# Design review: an antibody Fv against glycine cleavage system H protein

Target, glycine cleavage system H protein: MLKYTEEHEWLNVEGDIATIGITQHAATQLGDLVFVELPKIGASLKKGAAAAVVESVKTASDVYAPLDGSVVEINQPVADDPTIISADPLGRGWLYKLRVANLADLDGFLDEAAYANLIA

Starting Fv: VH: EVQLVQSGAEVKKPGSSVKVSCKASGYTKTSRNRHWVRQAPGQGLEWIGEIYPHTVYTYYNQKFKDRATLTVDKSTSTAYMELSSLRSEDTAVYYCARFPGKLLADEEEVWGQGTLVTVSS VL: DIQMTQSPSSVSASVGDRVTITCKASQSISKNLAWYQQKPGKSPKLLIYKTGNLQSGVPSRFSDSGSGTDFTLTISSLQPEDFATYFCQQDYEYPYTFGGGTKVEIK

The predicted pose of the binder on its target:
Amino acid sequence: MLKYTEEHEWLNVEGDIATIGITQHAATQLGDLVFVELPKIGASLKKGAAAAVVESVKTASDVYAPLDGSVVEINQPVADDPTIISADPLGRGWLYKLRVANLADLDGFLDEAAYANLIA
Amino acid sequence: EVQLVQSGAEVKKPGSSVKVSCKASGYTKTSRNRHWVRQAPGQGLEWIGEIYPHTVYTYYNQKFKDRATLTVDKSTSTAYMELSSLRSEDTAVYYCARFPGKLLADEEEVWGQGTLVTVSS
Amino acid sequence: DIQMTQSPSSVSASVGDRVTITCKASQSISKNLAWYQQKPGKSPKLLIYKTGNLQSGVPSRFSDSGSGTDFTLTISSLQPEDFATYFCQQDYEYPYTFGGGTKVEIK
């Protein structure tokens, strides 16, 4: 089950590993992406820190870490071809995976219905 | 037409607590964040923390972590900042604010009018 | 915490002058910097967010530039209503931090 943030990120958690990406709404609003910078594997991220950068022809925007953790995997294909994110943000367009420092932090995220209400 | 309306000025003694309210009014959907910022007389701005009204997701400036508590009452669209163990250096105007989103700038920036908290013996 | 060092602390200028205010971050914040204006007795008002993005309703005489650690706010032709204190703020990582402010005095 996906979890969401009010900053238009999604999380998919399996065990203590969270896969992070941007929502379909965010991908639609940003338009075609032309550049992506992913975090470094092994990086220790604090909640609220900028983890990745996505750039369209209009603007560059940060994707922030939604919780404390360490980066264990990155989706190098989207750095090579950012249009993957525009085309499939919830699937092939994932950005990075984070080992969650404290699993209790997962209780503060939106479910799909709450996120749908946020963007309505 | 969103407005943030804060509670009135308070005079407090050292060692006590203060709880400042911040009510959203106007035609608004779920607000994504409420930031709390303070400004001591003649000084700059200092960020206290952030709370999202729907999830109650919070983050605190570590300077205030042990003394500040941010809460929200979703039914009244009211956010609260409580600061305990007050000292004279906590004398400041306390603001609540809503900043633009980081990934999408899809939320209008709004500040409350400020609440003067004076801490004196 | 990311420290934001703002200079100058004050400036006296005449209407029509070009005013430049600088802000330096203690580490790279990419373009995650906002500029605020605050008039005496009033709440801060956002001018520019995410470096280069002028807030709706803000006059075009306000602009900024920068990336990484060094940022600049420019008022191309100072107007009487621009008397205020200006603050930079980073929103790159928690805790968000503000510069110490620059007081712009007309005349």
């Amino acid at each position: 089950m996906l979890k969401y943030t009010e900053e238009h990120e999604w999380l998919n958690v399996e065990g203590d590993i969270a896969t992070i990406g941007i929502t379909q709404h965010a991908a639609t609003q940003l338009g075609d992406l032309v550049f992506v910078e992913l975090p470094k594997i092994g990086a220790s991220l604090k909640k609220g820190a900028a983890a990745a950068v996505v750039e369209s022809v209009k603007t560059a925007s940060d994707v922030y870490a939604p919780l404390d953790g360490s980066v264990v995997e990155i989706n190098q294909p989207v750095a090579d071809d950012p249009t993957i994110i525009s085309a499939d943000p919830l699937g092939r367009g994932w950005l990075y995976k984070l080992r969650v420092a404290n699993l209790a932090d997962l209780d503060g995220f939106l479910d799909e219905a709450a996120y749908a209400n946020l963007i309505a | 037409e969103v407005q943030l309306v804060q509670s009135g000025a308070e005079v407090k003694k050292p060692g006590s607590s203060v709880k400042v309210s911040c009510k959203a009014s106007g035609y608004t959907k779920t607000s994504r964040n409420r930031h709390w910022v303070r400004q001591a007389p003649g000084q700059g701005l200092e960020w206290i923390g952030e709370i999202y009204p729907h999830t109650v997701y919070t983050y605190y400036n570590q300077k205030f972590k042990d003394r500040a508590t941010l809460t929200v009452d979703k039914s009244t669209s009211t956010a609260y900042m409580e600061l305990s163990s007050l000292r004279s250096e906590d004398t400041a105007v306390y603001y609540c604010a809503r900043f633009p989103g980081k990934l999408l700038a899809d939320e209008e920036e709004v500040w409350g009018q400020g609440t003067l908290v004076t801490v004196s013996s | 915490d990311i420290q934001m060092t703002q200079s100058p602390s004050s400036v006296s200028a005449s209407v029509g002058d070009r005013v430049t205010i600088t802000c330096k971050a203690s580490q790279s914040i990419s373009k995650n910097l906002a500029w605020y204006q605050q008039k005496p007795g009033k709440s801060p008002k956002l001018l520019i967010y995410k470096t280069g993005n002028l807030q709706s309703g803000v006059p075009s005489r306000f602009s900024d530039s920068g990336s990484g650690t060094d940022f600049t706010l420019t008022i191309s032709s100072l107007q009487p209503e621009d008397f205020a204190t200006y603050f930079c703020q980073q929103d790159y990582e928690y805790p968000y931090t503000f510069g110490g402010g620059t007081k712009v005095e007309i005349k």

The modelled site combines the target's acidic Glu6–Glu7 loop, neighbouring His8, helical residues Ala26, Gln29 and Leu30, and a strand running from Thr59 to Tyr64. Target loops bearing Lys47 and Gly108 to Leu110 also contribute.

All structures here are model-generated, and every binding effect is predicted from them rather than measured. Binder residues are labelled heavy or light and numbered sequentially along each chain, not by an antibody scheme. Each variant is built on and compared with the reference, the best design up to that point.

## 1. Heavy D106L

Heavy D106L is likely detrimental to binding relative to the reference, here the starting Fv. It replaces a CDR-H3 carboxylate with a hydrophobic side chain. Neither design is placed reliably on the target, so contacts cannot explain the loss. Heavy Asp106 stays.

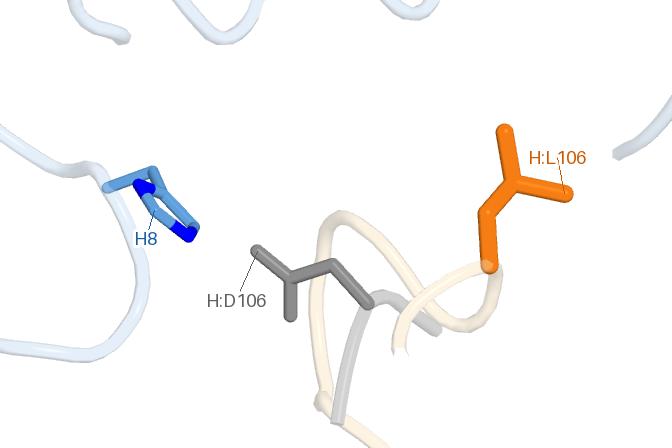
Heavy D106L beside target His8, with the old side chain gray, the new one orange and the target blue. Only one of the repeated predictions is pictured each time, with dashes for its possible hydrogen bonds; the discussion ignores those that don't recur across predictions.

## 2. Heavy H54K

With heavy H54K in place, the binder appears to match the reference in predicted binding. A flexible cation replaces an imidazole in CDR-H2, but the binding mode is uncertain before and after, leaving no contacts to compare. Heavy His54 is retained.

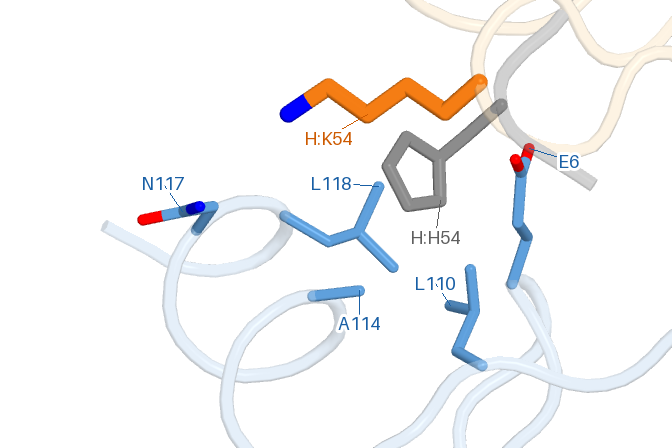
Heavy H54K with target Glu6, Leu110, Ala114, Asn117 and Leu118.

## 3. Heavy L103D

I'd call heavy L103D a predicted loser for binding. Aspartate puts a charge at a hydrophobic CDR-H3 position, which could be costly to bury or to bring near an acidic surface. That is conjecture, since neither design docks convincingly. The mutation is dropped.

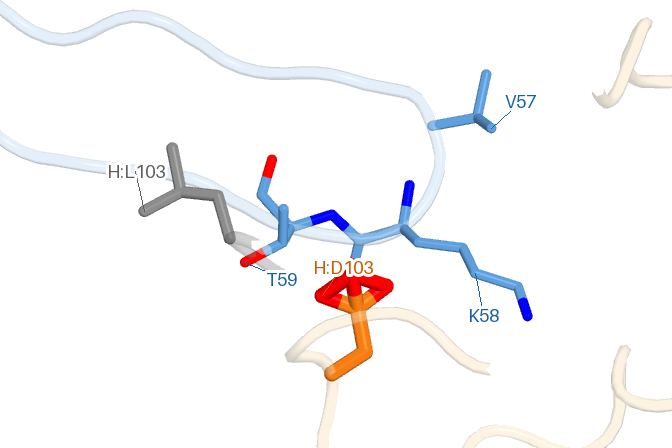
Heavy L103D, with the old binder laid onto the new pose, near target Val57, Lys58 and Thr59.

## 4. Heavy L103G

With heavy L103G introduced, predicted affinity holds steady. Glycine removes the same CDR-H3 side chain altogether, and the pose remains unresolved. This suggests that aspartate's penalty comes more from what it adds than from the missing leucine, at least in this background. Heavy Leu103 stays.

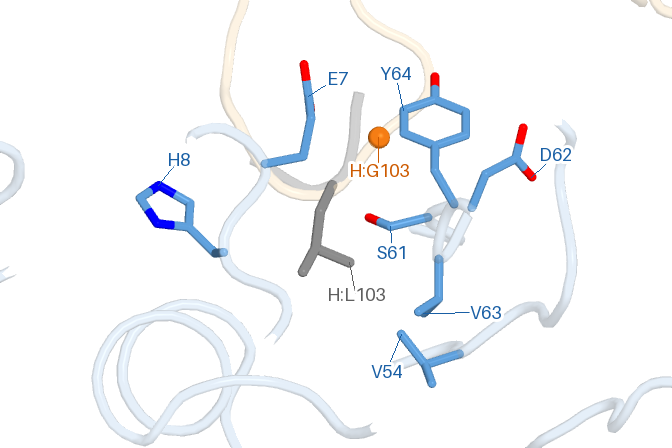
Heavy L103G with target Glu7, His8, Val54 and Ser61 to Tyr64.

## 5. Heavy L104I

Computed affinity following heavy L104I turns out essentially unchanged. The reference offers no dependable contacts, whereas the new CDR-H3 isoleucine rests against target His8, Ala26 and Gln29. That patch seems to accommodate an aliphatic group, but the clearer pose brings no advantage, and heavy Leu104 is kept.

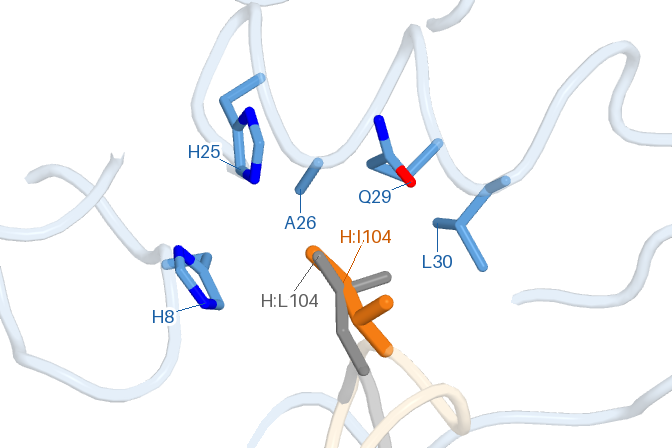
Heavy L104I with target His8, His25, Ala26, Gln29 and Leu30.

## 6. Light S30R

Light S30R is likely highly beneficial for binding relative to the reference. With serine at this CDR-L1 position, the Fv has no settled placement. Arginine lies against target Val53 and forms a salt bridge with target Asp62. Its long stem and positive tip suit a hydrophobic residue beside an acid, and plausibly anchor the light chain. This variant becomes the reference.

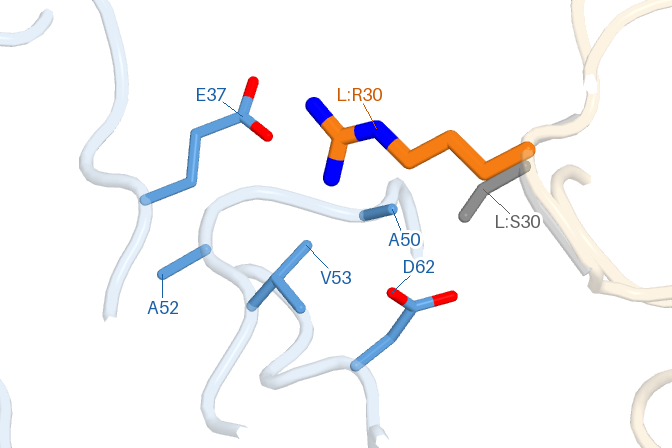
Light S30R with target Glu37, Ala50, Ala52, Val53 and Asp62.

## 7. Heavy Y52I

With heavy Y52I in place, the binder is predicted to fall far short of the reference. The CDR-H2 tyrosine sits against target Glu6 and Glu7 and hydrogen-bonds to Glu7, while isoleucine keeps only the Glu6 contact. Heavy His54 also loses its backbone hydrogen bond to target Glu6 and instead meets target Leu110 and Ala114. The ring and hydroxyl probably help align CDR-H2 on the acidic loop. Heavy Tyr52 stays.

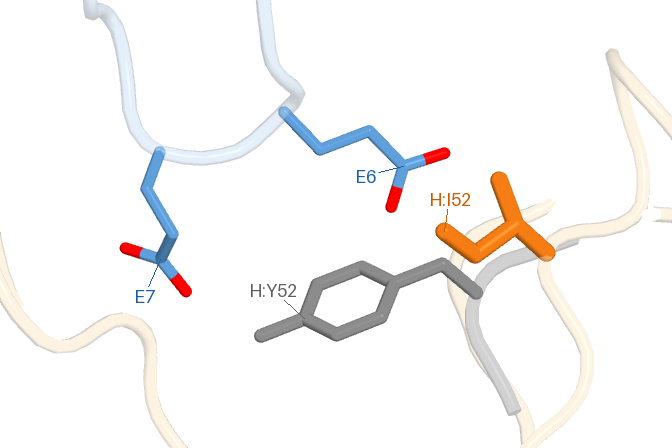
Heavy Y52I with target Glu6 and Glu7.

## 8. Heavy Y59K

I'd call heavy Y59K a loser for modelled binding. This CDR-H2 tyrosine leans on target Lys47, whereas lysine finds no lasting partner, perhaps because the like charges repel. Light Tyr94 picks up contact with target Lys47, but heavy Tyr52 and His54 lose their hydrogen bonds to the acidic loop. The reference is unchanged.

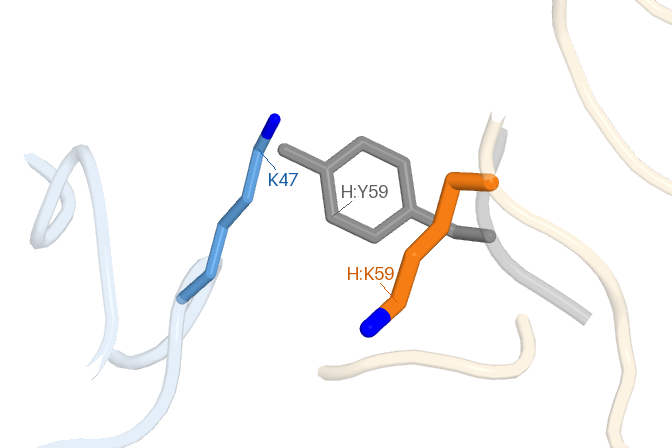
Heavy Y59K with target Lys47.

## 9. Light K50A

With light K50A introduced, predicted affinity falls sharply. The CDR-L2 lysine only grazes target Ala60 and Ser61, and alanine makes no consistent contact, so local changes do not explain so large a loss. The effect may be indirect, since heavy Tyr52 and His54 again lose their hydrogen bonds to target Glu7 and Glu6. Light Lys50 is retained.

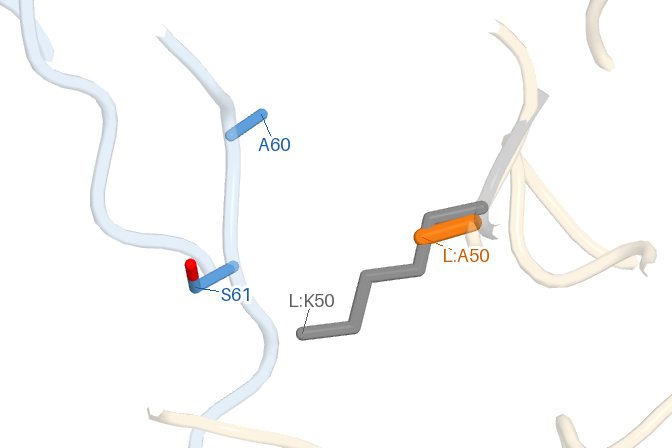
Light K50A with target Ala60 and Ser61.

## 10. Heavy L103V

Computed affinity following heavy L103V turns out lower. In the current reference, this CDR-H3 leucine nestles against target His8 and Ile22. Valine preserves the backbone hydrogen bond to target Ser61 but contacts target Glu7 instead, apparently too short to reach the same patch. Glycine's earlier neutrality may mean that this reach matters only once the Fv has a settled pose. Leucine stays.

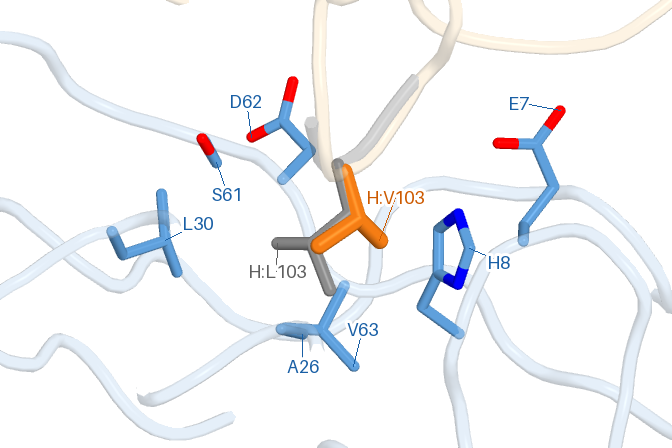
Heavy L103V with target Glu7, His8, Ala26, Leu30 and Ser61 to Val63.

## 11. Heavy K102Y

Heavy K102Y is likely very detrimental to binding relative to the reference. The CDR-H3 lysine lies against target Glu7 and Tyr64, and its backbone hydrogen-bonds to Glu7. With tyrosine, the Fv no longer has a reliable pose. The bulky ring may fit poorly here, or the positive charge may be needed near the acid. The mutation is dropped.

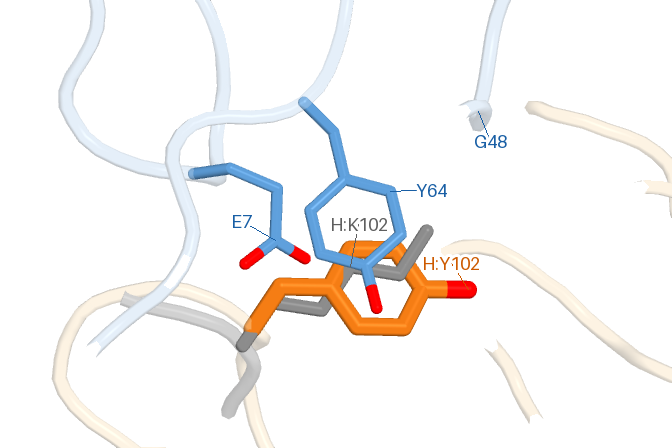
Heavy K102Y with target Glu7, Gly48 and Tyr64.

## 12. Heavy P53I

With heavy P53I in place, the binder is predicted to outbind the reference. Proline and isoleucine both merely brush target Glu6 from CDR-H2. The difference appears in CDR-H1, where heavy Arg32 gains packing against target Glu6, a hydrogen bond to its backbone and a salt bridge with target Glu7. Replacing the rigid proline may let the neighbouring loops settle better. This variant, which also carries light S30R, becomes the reference.

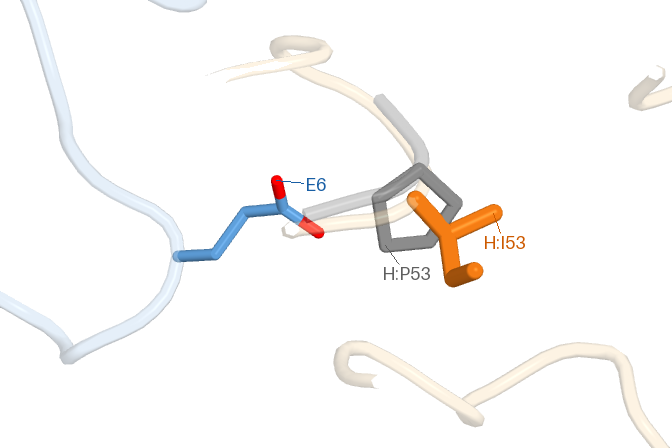
Heavy P53I with target Glu6.

## 13. Heavy Y52D

I'd call heavy Y52D a major loser for predicted binding. It gives up the tyrosine's packing and hydrogen bond on the acidic loop and sets a negative charge close to target Glu6. Heavy Arg32 also loses its salt bridge with target Glu7. Repulsion probably contributes, but uncharged isoleucine also does badly here, pointing to loss of the tyrosine as the shared cause. Heavy Tyr52 stays.

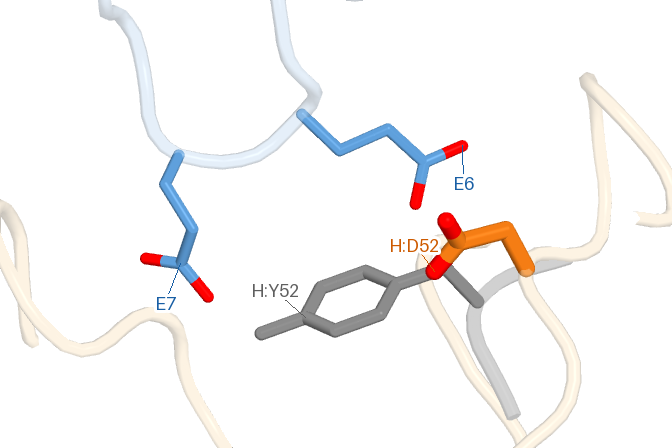
Heavy Y52D with target Glu6 and Glu7.

## 14. Heavy K102I

With heavy K102I introduced, modelled affinity drops steeply. The lysine's contacts with target Glu7 and Tyr64 give way to an uncertain binding mode. Since aromatic and branched aliphatic replacements both fare poorly, this position seems to need lysine's charge, its flexibility or both. Lysine is kept.

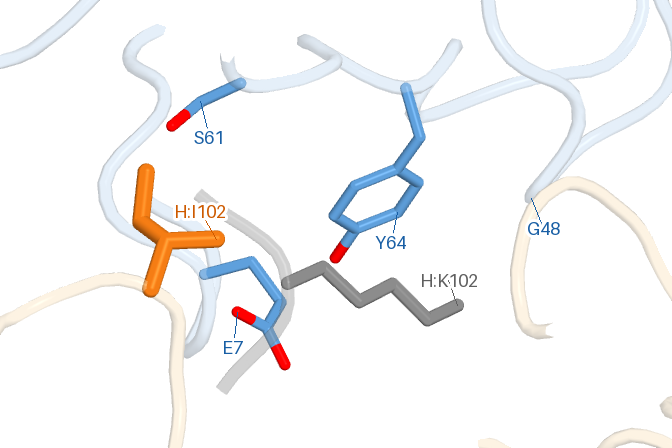
Heavy K102I, laid onto the earlier design's pose, with target Glu7, Gly48, Ser61 and Tyr64.

## 15. Heavy Y57S

Computed affinity following heavy Y57S turns out higher. The CDR-H2 tyrosine contacts target Lys47, Gly108 and Phe109 and hydrogen-bonds to the Phe109 backbone. Serine instead hydrogen-bonds to target Lys47, while light Arg30 loses a salt bridge with target Glu37. The contacts alone do not explain the gain, though a small polar group may fit beside the target lysine with less strain. This variant becomes the reference.

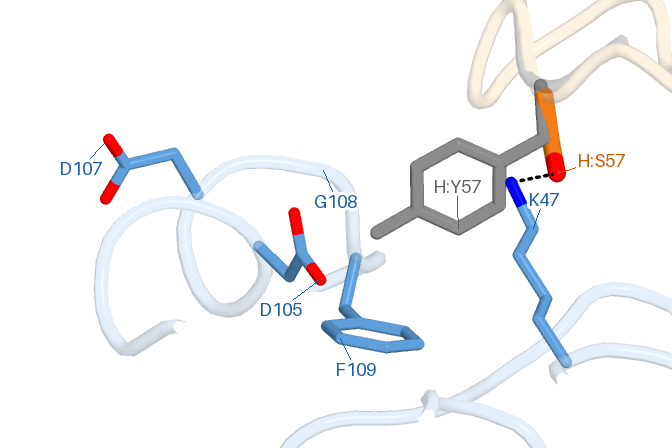
Heavy Y57S with target Lys47, Asp105, Asp107, Gly108 and Phe109.

## 16. Heavy R32G

Heavy R32G is likely neutral for binding relative to the reference. The CDR-H1 arginine contacts target Glu6 and Leu118 and hydrogen-bonds to the Glu6 backbone, whereas glycine scarcely reaches Glu6. Heavy Asp106 also loses its hydrogen bond to target His8. These interactions seem dispensable here, which cautions against crediting the arginine for the benefit of heavy P53I. The mutation is not carried forward.

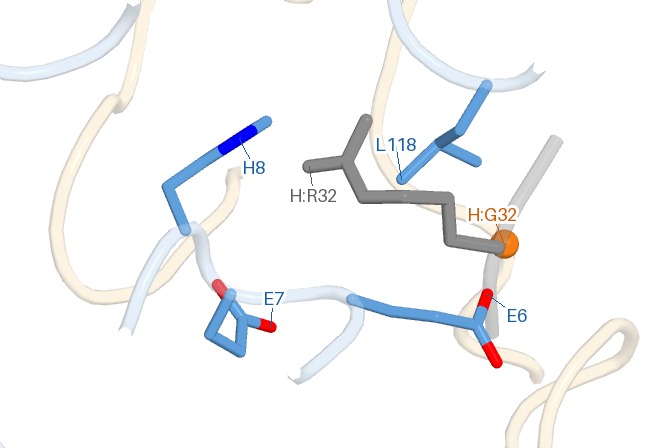
Heavy R32G with target Glu6, Glu7, His8 and Leu118.

## 17. Light D91T

With light D91T in place, the binder appears to equal the reference in predicted affinity. Both CDR-L3 residues hydrogen-bond to target Tyr64 through their own backbone, which probably explains the tolerance. Light Lys50 gains a hydrogen bond to target Ser61 without evident benefit. Light Asp91 stays.

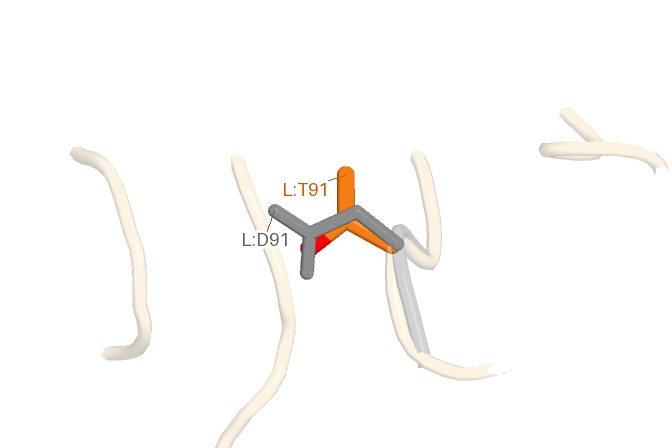
Light D91T, with no target residue close enough to be drawn.

## The resulting design

The best design combines light S30R, heavy P53I and heavy Y57S, and is predicted to bind far better than the start, with a confidently modelled interface.

Final Fv: VH: EVQLVQSGAEVKKPGSSVKVSCKASGYTKTSRNRHWVRQAPGQGLEWIGEIYIHTVSTYYNQKFKDRATLTVDKSTSTAYMELSSLRSEDTAVYYCARFPGKLLADEEEVWGQGTLVTVSS VL: DIQMTQSPSSVSASVGDRVTITCKASQSIRKNLAWYQQKPGKSPKLLIYKTGNLQSGVPSRFSDSGSGTDFTLTISSLQPEDFATYFCQQDYEYPYTFGGGTKVEIK

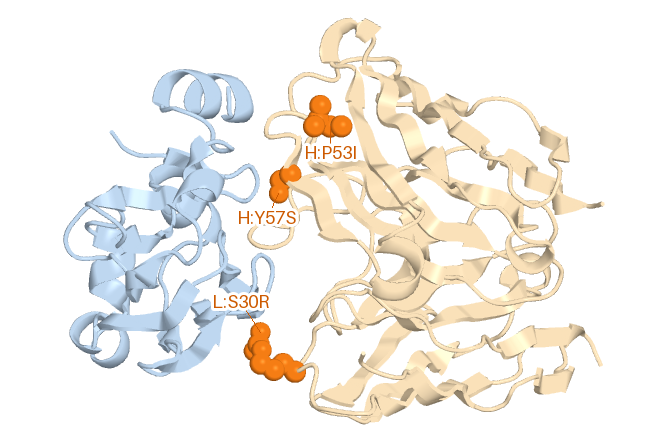
The final complex, with the target pale blue, the binder pale orange and side chains that differ from the start as orange spheres.

## What this target wants

The predictions favor long, positive side chains beside the target's acids: light Arg30 at target Asp62 and Val53, and heavy Lys102 at target Glu7 and Tyr64. They also favor keeping light Lys50, despite its minimal direct contact.

In CDR-H2, the preferred arrangement has heavy Tyr52 on target Glu6 and Glu7, isoleucine over proline at heavy 53, and a small, polar heavy Ser57 joining aromatic heavy Tyr59 at target Lys47. In CDR-H3, aliphatic heavy Leu103 and Leu104 cover the patch around target His8, Ile22, Ala26 and Leu30, and aspartate is preferred to leucine at heavy 106. Heavy 32 and light 91 tolerate the replacements tried.

The predictions argue against aspartate at heavy 52 or 103, lysine at heavy 59, shortening heavy Leu103 to valine, and trading heavy Tyr52 or Lys102 for hydrophobic bulk alone.